The difficulty of this site is that it is neither greasy nor polar throughout. Exposed hydrophobic side chains sit beside charged and amide groups, and a stretch of strand offers backbone polar groups that need hydrogen-bonding partners. A binder has to cover the hydrophobic patches without burying polar groups unpaired. The target is the NadR/Ttd14 AAA domain-containing protein from Chloroflexota, and the binder is an 87-residue minibinder built from helices. All structures here are models, and whether a change helps, hurts or leaves binding alone is a computed judgement, not a measurement.

Target sequence: MSPGFNYSVRGGFLADKLPLIKVVGVSASGKSTLVTALRAAGYNARPVSQEHSEVPELWKRFGFPRVLIYLDNNLEAQRERRPDVTWDEENLVNERHRLRDAQKNADLRINSAQLTAEQVLELVLAYLRSHNVRCASAPLAPLPRTGSAHSNTDQDNGMNG

Starting binder sequence: NEPKAIIDEYLAEIKKLEAKYVEAIKNAKSESEIKAAGEEFLALGEKLLNSKGKKLSAKDKEKLEQAFLNSKQMVKLAIIKAEKALQ

This is the structural model for those sequences.
Amino acid sequence: MSPGFNYSVRGGFLADKLPLIKVVGVSASGKSTLVTALRAAGYNARPVSQEHSEVPELWKRFGFPRVLIYLDNNLEAQRERRPDVTWDEENLVNERHRLRDAQKNADLRINSAQLTAEQVLELVLAYLRSHNVRCASAPLAPLPRTGSAHSNTDQDNGMNG
Amino acid sequence: NEPKAIIDEYLAEIKKLEAKYVEAIKNAKSESEIKAAGEEFLALGEKLLNSKGKKLSAKDKEKLEQAFLNSKQMVKLAIIKAEKALQ
């Protein structure tokens, strides 16, 4: 870097240095809940609708994450607890297939099926701190709900049933 | 229904190991004791997974792997708490 060019002095550059955290997982795995909590704690976390994408490496697009978190939601436990819900086996197979690359490359894999949202957050926060992932000193703004008419990138995240 | 019996037995055994090592970690007096307890849990859990999983289909073995992952998460939560308590 030559003298006179230091991105840290450009005002907005420091905000761009917050490490990107991406959260992926099967439908109803708690991605939105975790992202909301992480952003409230000052972390630059975003969900990625990898389970709905025919692009295997969607999780890499629009910013390569410093940390990739994979939330599994023990589907067999869901079927046991919600027999009144019609779970489409073909859709599950497709979601898991779309998630295989992200799962293989995840920095942290959490099975959220038997954990509270608070326990999931505790595991993630401990991981981020132990790996020196920087966060803001104040909460980040919540992200728009998936399926917003303004942005349809995550409109069929499965959380809206 | 031998596969179900194997799975149920593993679920019970891994939870028993989890409880034992969560308690050991709570009582640990040093970082090295915490690490040793965590490593012992992982080794015993993997040994049990391999032993019980040999006779299972890949699908049924996944159930064991998921139970092991869940217990690993609980042991990690205990380790995090214990390390903080030592500082």

On the target, the site combines strand residues R109, I110 and N111, loop residues Q114 and L115, and helix residues Q119, E122, L123 and A126. The starting binder meets it with its third helix. Binder Q73 packs on I110, N111 and L123, and its side chain hydrogen-bonds to the backbone of N111. Binder L77 packs on Q119, E122 and L123, while I80 packs on A126. Binder K84 lies close to target R129, a like charge. Each variant below is compared with the reference, meaning the best design so far.

Scored I7V with E83D. Predicted verdict: gain. Binder position 7 is in helix 1 and position 83 is near the end of helix 3. Neither touches the target steadily before or after the change, so the contacts do not explain the result. Both changes are conservative, shortening a side chain while keeping its character. V7 and D83 enter the reference.

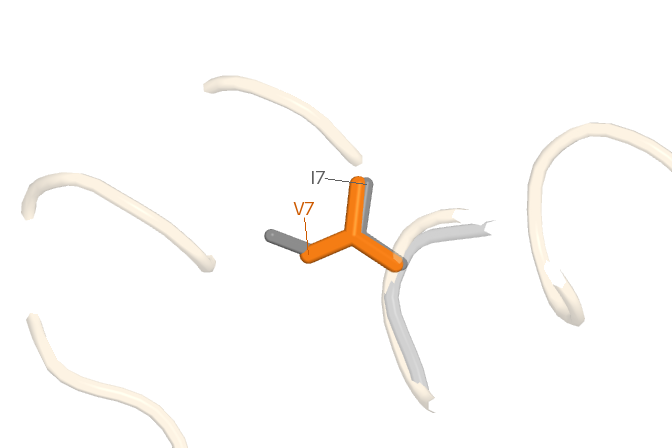
I7V in the binder, with the old side chain in gray and the new one in orange; no target residue, which would be blue, is close enough to be drawn. In every panel, a dashed line is a polar contact in that particular model; the text counts only contacts that most of the models share.

For binding to the target, Q73H plus I80L is predicted to be detrimental. In the reference, Q73 packs on I110, N111 and L123 and bonds to the N111 backbone, while I80 packs on E122, L123 and A126. H73 keeps all of its contacts and adds L115, but L80 no longer packs on L123. That lost hydrophobic contact may contribute, though the two changes are not separated. The reference stands.

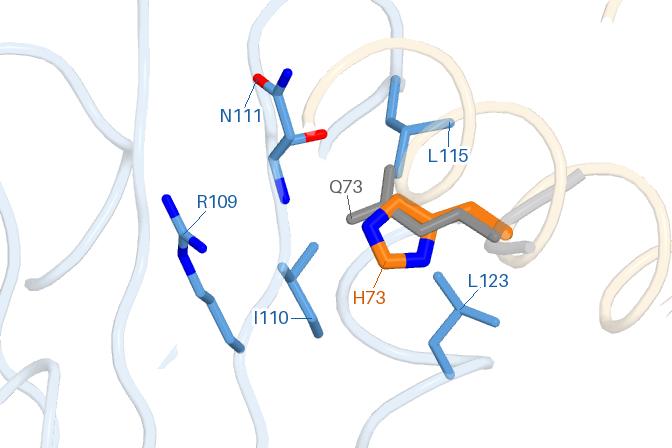
Q73H in the binder, with target residues R109, I110, N111, L115 and L123.

The likely effect of Q66S, N70L and Q73I together is that predicted binding gets much weaker. In the reference, Q66 lies at the margin near D72 and N111, N70 hydrogen-bonds to N111, and Q73 makes its packing and backbone bond. The model finds no reliable placement for the variant, so its new contacts cannot be read. A plausible reason is that L70 and I73 replace amides with side chains that cannot hydrogen-bond to N111. The reference is unchanged.

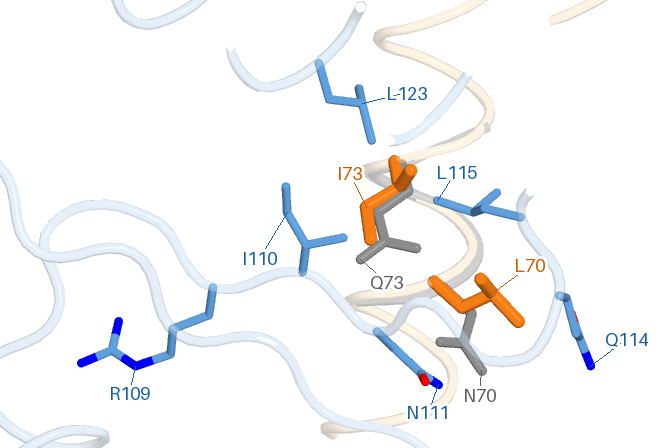
N70L and Q73I in the binder, with target residues R109, I110, N111, Q114, L115 and L123.

The modelled complex between the target and the N70Q, Q73M variant binds far less tightly than the reference. Q70 keeps the amide of N70 but is longer; M73 is close to Q73 in length but has no amide. Again the binder's position on the target is not confidently predicted. Losing the polar group at 73 probably matters, but the longer side chain at 70 could also be to blame. Neither change is kept.

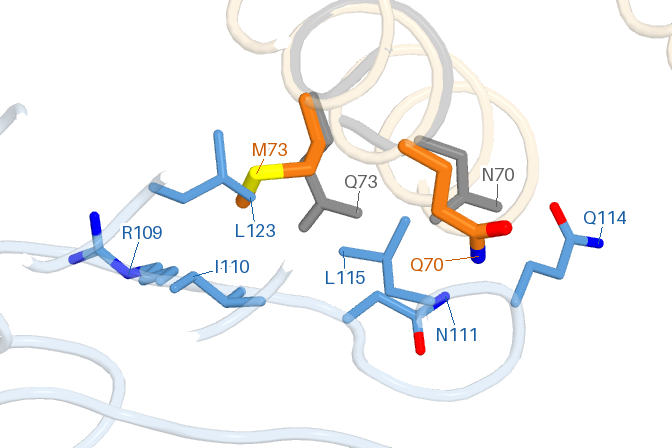
N70Q and Q73M in the binder, with target residues R109, I110, N111, Q114, L115 and L123.

Scored N70R with L77Q. Predicted verdict: loss, and a large one. N70 gives up its small amide for a long, charged side chain. L77, which packs on Q119 and L123 in the reference, becomes polar. No dependable pose results. A polar side chain facing L123 is likely a poor trade for leucine, but the pair cannot show how much each change costs. The reference keeps N70 and L77.

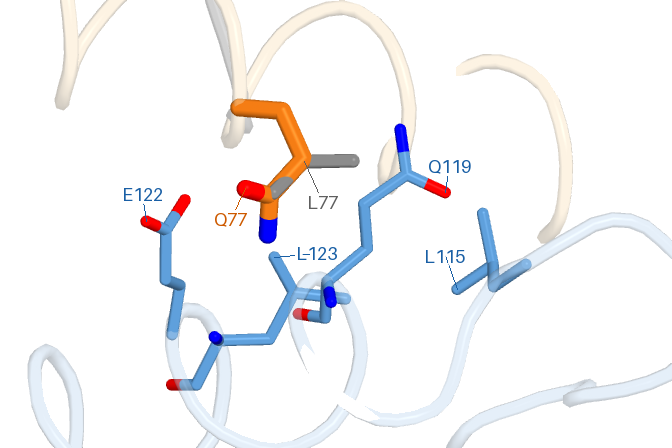
L77Q in the binder, with target residues L115, Q119, E122 and L123.

For binding to the target, I80V, tested alone, is predicted to be detrimental. I80 packs on E122, L123 and A126; V80 retains only A126. The shorter side chain probably covers too little of the hydrophobic surface. I80 therefore stays.

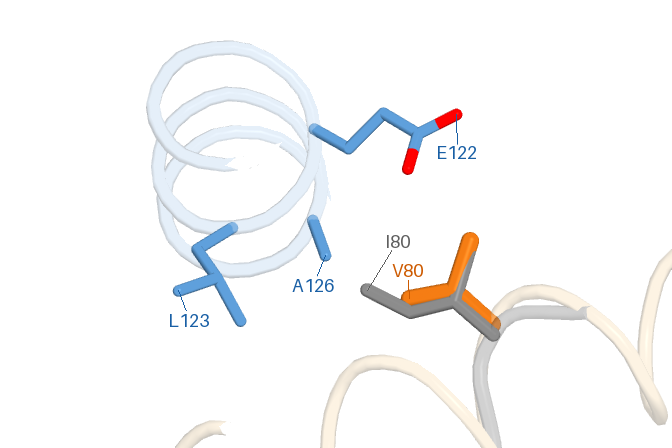
I80V in the binder, with target residues E122, L123 and A126.

The likely effect of Q66E plus Q73F is that predicted binding gets weaker. The binder settles in a different pose, where E66 forms a salt bridge with target R46 and F73 has no steady target contact. The aromatic ring cannot replace the hydrogen bonds of the Q73 amide, which may be why the original arrangement is lost. The new salt bridge does not make up the difference, and the reference holds.

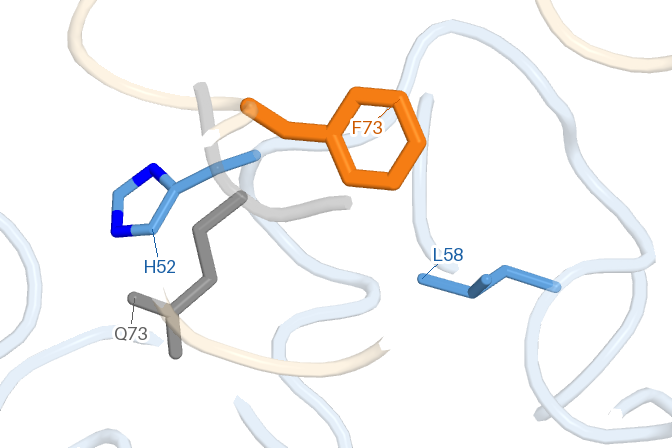
Q73F in the binder, with target residues H52 and L58.

The modelled complex between the target and the Q66W, I80V variant binds less tightly than the reference. W66 packs firmly on D72 and N111, where Q66 has only marginal contact. V80, however, is left with a weak touch on A126. Since I80V is also predicted to hurt by itself, it probably accounts for at least part of the loss; the large ring at 66 does not rescue it. Neither change is carried forward.

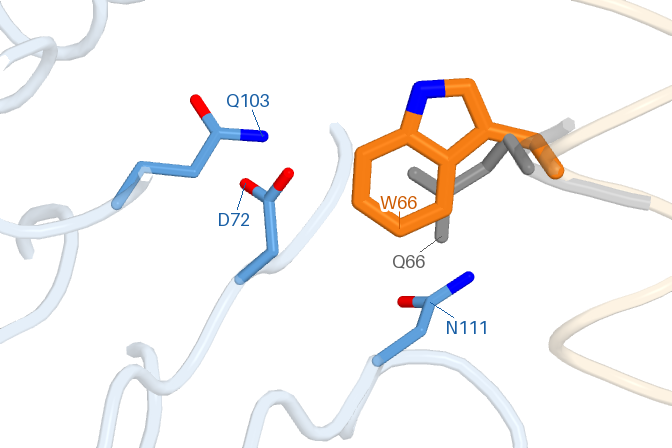
Q66W in the binder, with target residues D72, Q103 and N111.

Scored Y10F with K76M. Predicted verdict: gain. Position 10, in helix 1, has no steady target contact in either form. Position 76, in helix 3, packs on L123 both before and after. An uncharged M76 plausibly suits a leucine neighbor better than a lysine does, but Y10F is not ruled out as a contributor. F10 and M76 join the reference.

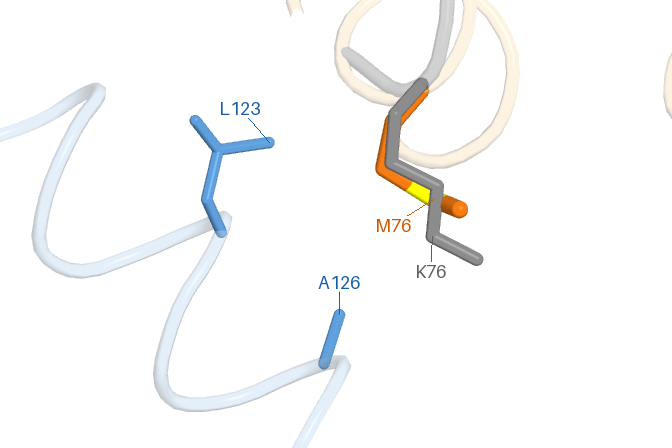
K76M in the binder, with target residues L123 and A126.

For binding to the target, M74W is predicted to be beneficial. M74 only grazes L115, whereas W74 packs on it properly. This is a single change, so the predicted gain belongs to it, and the likely reason is the larger hydrophobic surface of the tryptophan ring. W74 becomes part of the reference.

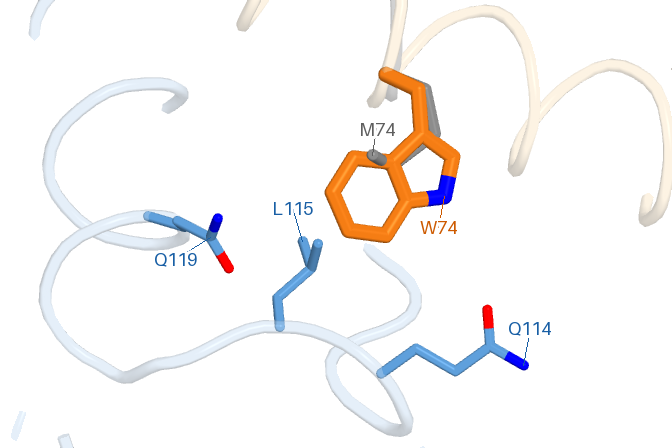
M74W in the binder, with target residues Q114, L115 and Q119.

The likely effect of L11T, A12V and K61R together is that predicted binding gets neither stronger nor weaker. Positions 11 and 12 are in helix 1 and position 61 is in helix 3, and none of them meets the target steadily in either form. A near-neutral result fits that, although opposing small effects could also cancel. The reference does not change.

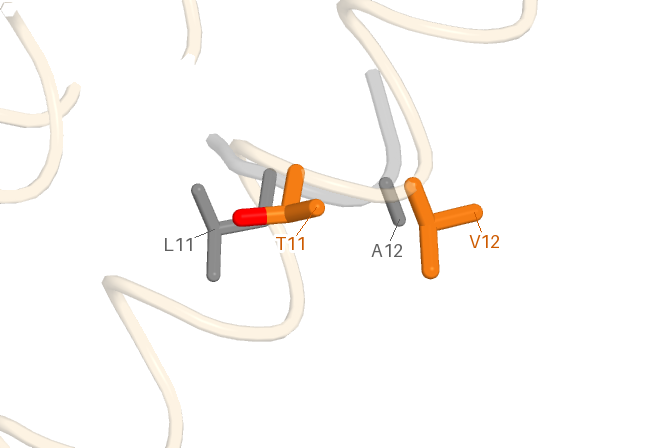
L11T and A12V in the binder; no target residue is close enough to be drawn.

The modelled complex between the target and the L69Y, N70T variant binds far less tightly than the reference. On paper the contacts look good. L69 packs on R109; Y69 keeps that, also packs on N111 and hydrogen-bonds to D72. T70 still hydrogen-bonds to N111, as N70 does. The listed contacts therefore do not explain the large loss, and L69 and N70 remain.

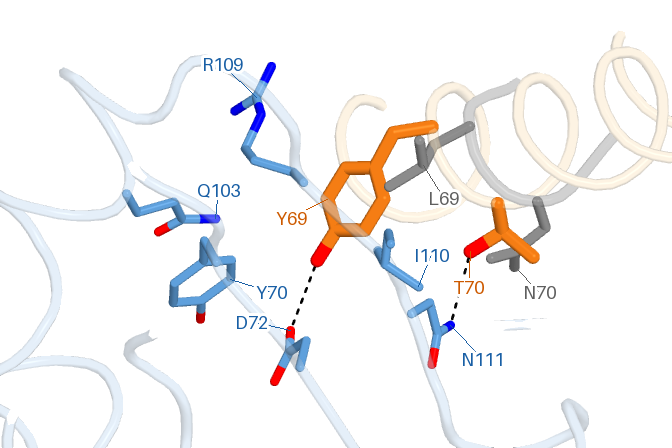
L69Y and N70T in the binder, with target residues Y70, D72, Q103, R109, I110 and N111.

Scored Q73T, alone. Predicted verdict: loss, and a large one. Q73 packs on I110, N111 and L123 and bonds to the N111 backbone; with T73 the model has no trustworthy pose. Threonine can hydrogen-bond, but it is shorter than glutamine and probably cannot both reach the strand and fill the same space. Q73 stays in the reference.

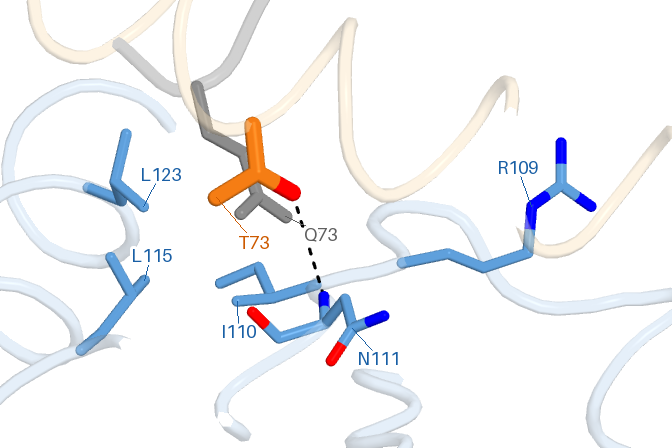
Q73T in the binder, with target residues R109, I110, N111, L115 and L123.

For binding to the target, P3G plus Q66T is predicted to be neutral. Position 3, at the start of helix 1, has no steady target contact. Q66 lightly touches D72 and N111, and T66 lightly touches N111 alone. So slight a contact probably has little to lose. The reference is kept.

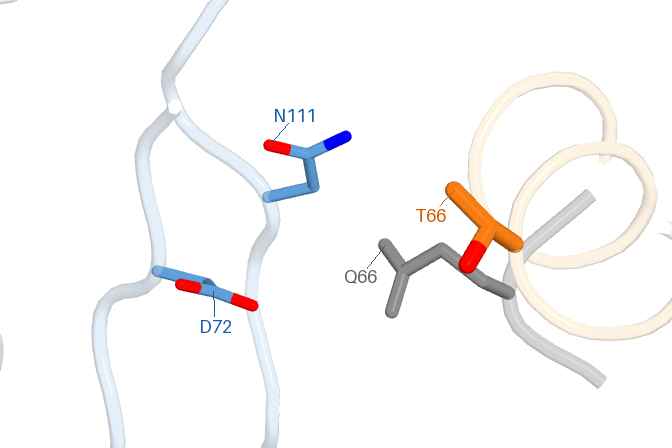
Q66T in the binder, with target residues D72 and N111.

The likely effect of A12V, S32A and Q66T together is that predicted binding gets stronger. V12 in helix 1 and A32 in helix 2 have no steady target contact, and T66 touches only N111. Elsewhere, Q73 now also packs on L115 and W74 on Q114, which may help. A12V and Q66T each appear in a neutral combination above, but S32A is not tested alone, so the gain belongs to the set. All three changes enter the reference.

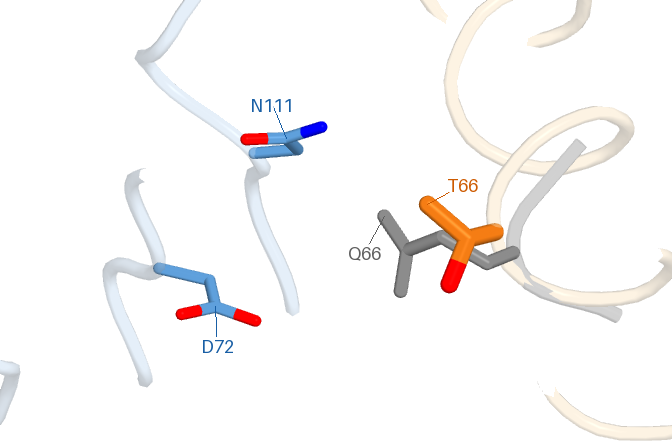
Q66T in the binder, with target residues D72 and N111.

This last reference is the best design overall, and it is predicted to bind far better than the starting binder. It carries I7V, Y10F, A12V, S32A, Q66T, M74W, K76M and E83D.

Final binder sequence: NEPKAIVDEFLVEIKKLEAKYVEAIKNAKSEAEIKAAGEEFLALGEKLLNSKGKKLSAKDKEKLETAFLNSKQWVMLAIIKADKALQ

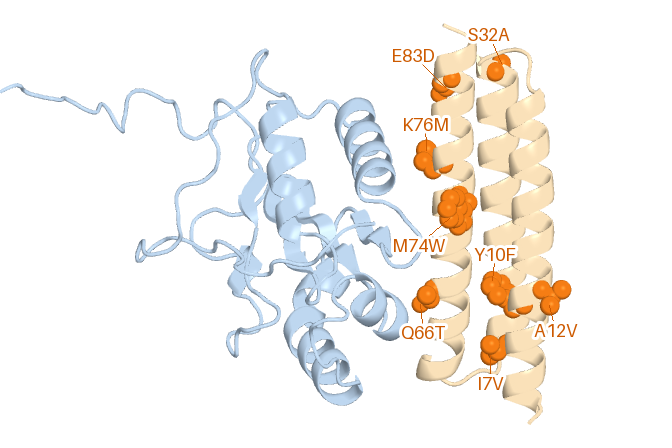
The whole final complex, with the target in pale blue, the binder in pale orange, and the side chains that differ from the start as orange spheres.

The predictions favor a binder whose third helix matches each part of the site with its own chemistry. At the strand, position 73 wants glutamine: H, I, M, F and T all do worse, though only T is tested alone. Holding the N111 backbone bond is not enough, since H73 does so in a losing pair. Position 70 is best left as N, which bonds to N111; L, Q, R and T all appear in much weaker variants, but always beside another change. L69, packing on R109, is also best kept, with the same doubt.

Over L115 and Q114, a large aromatic at 74 has the clearest support. Around L123, the predictions favor hydrophobic side chains: M at 76, L at 77 and I at 80. Valine at 80 is too small, and leucine there looks no better, though it is seen only alongside Q73H. K84, never varied, forms a salt bridge with E122 in the final model, so a positive charge there looks sensible.

What to avoid is trading the amide at 73 for a purely hydrophobic group, putting a polar side chain against L123, or trusting an added contact by itself. Position 66, at the edge, seems tolerant of threonine. Changes away from the interface can accompany gains, but these contacts do not show why.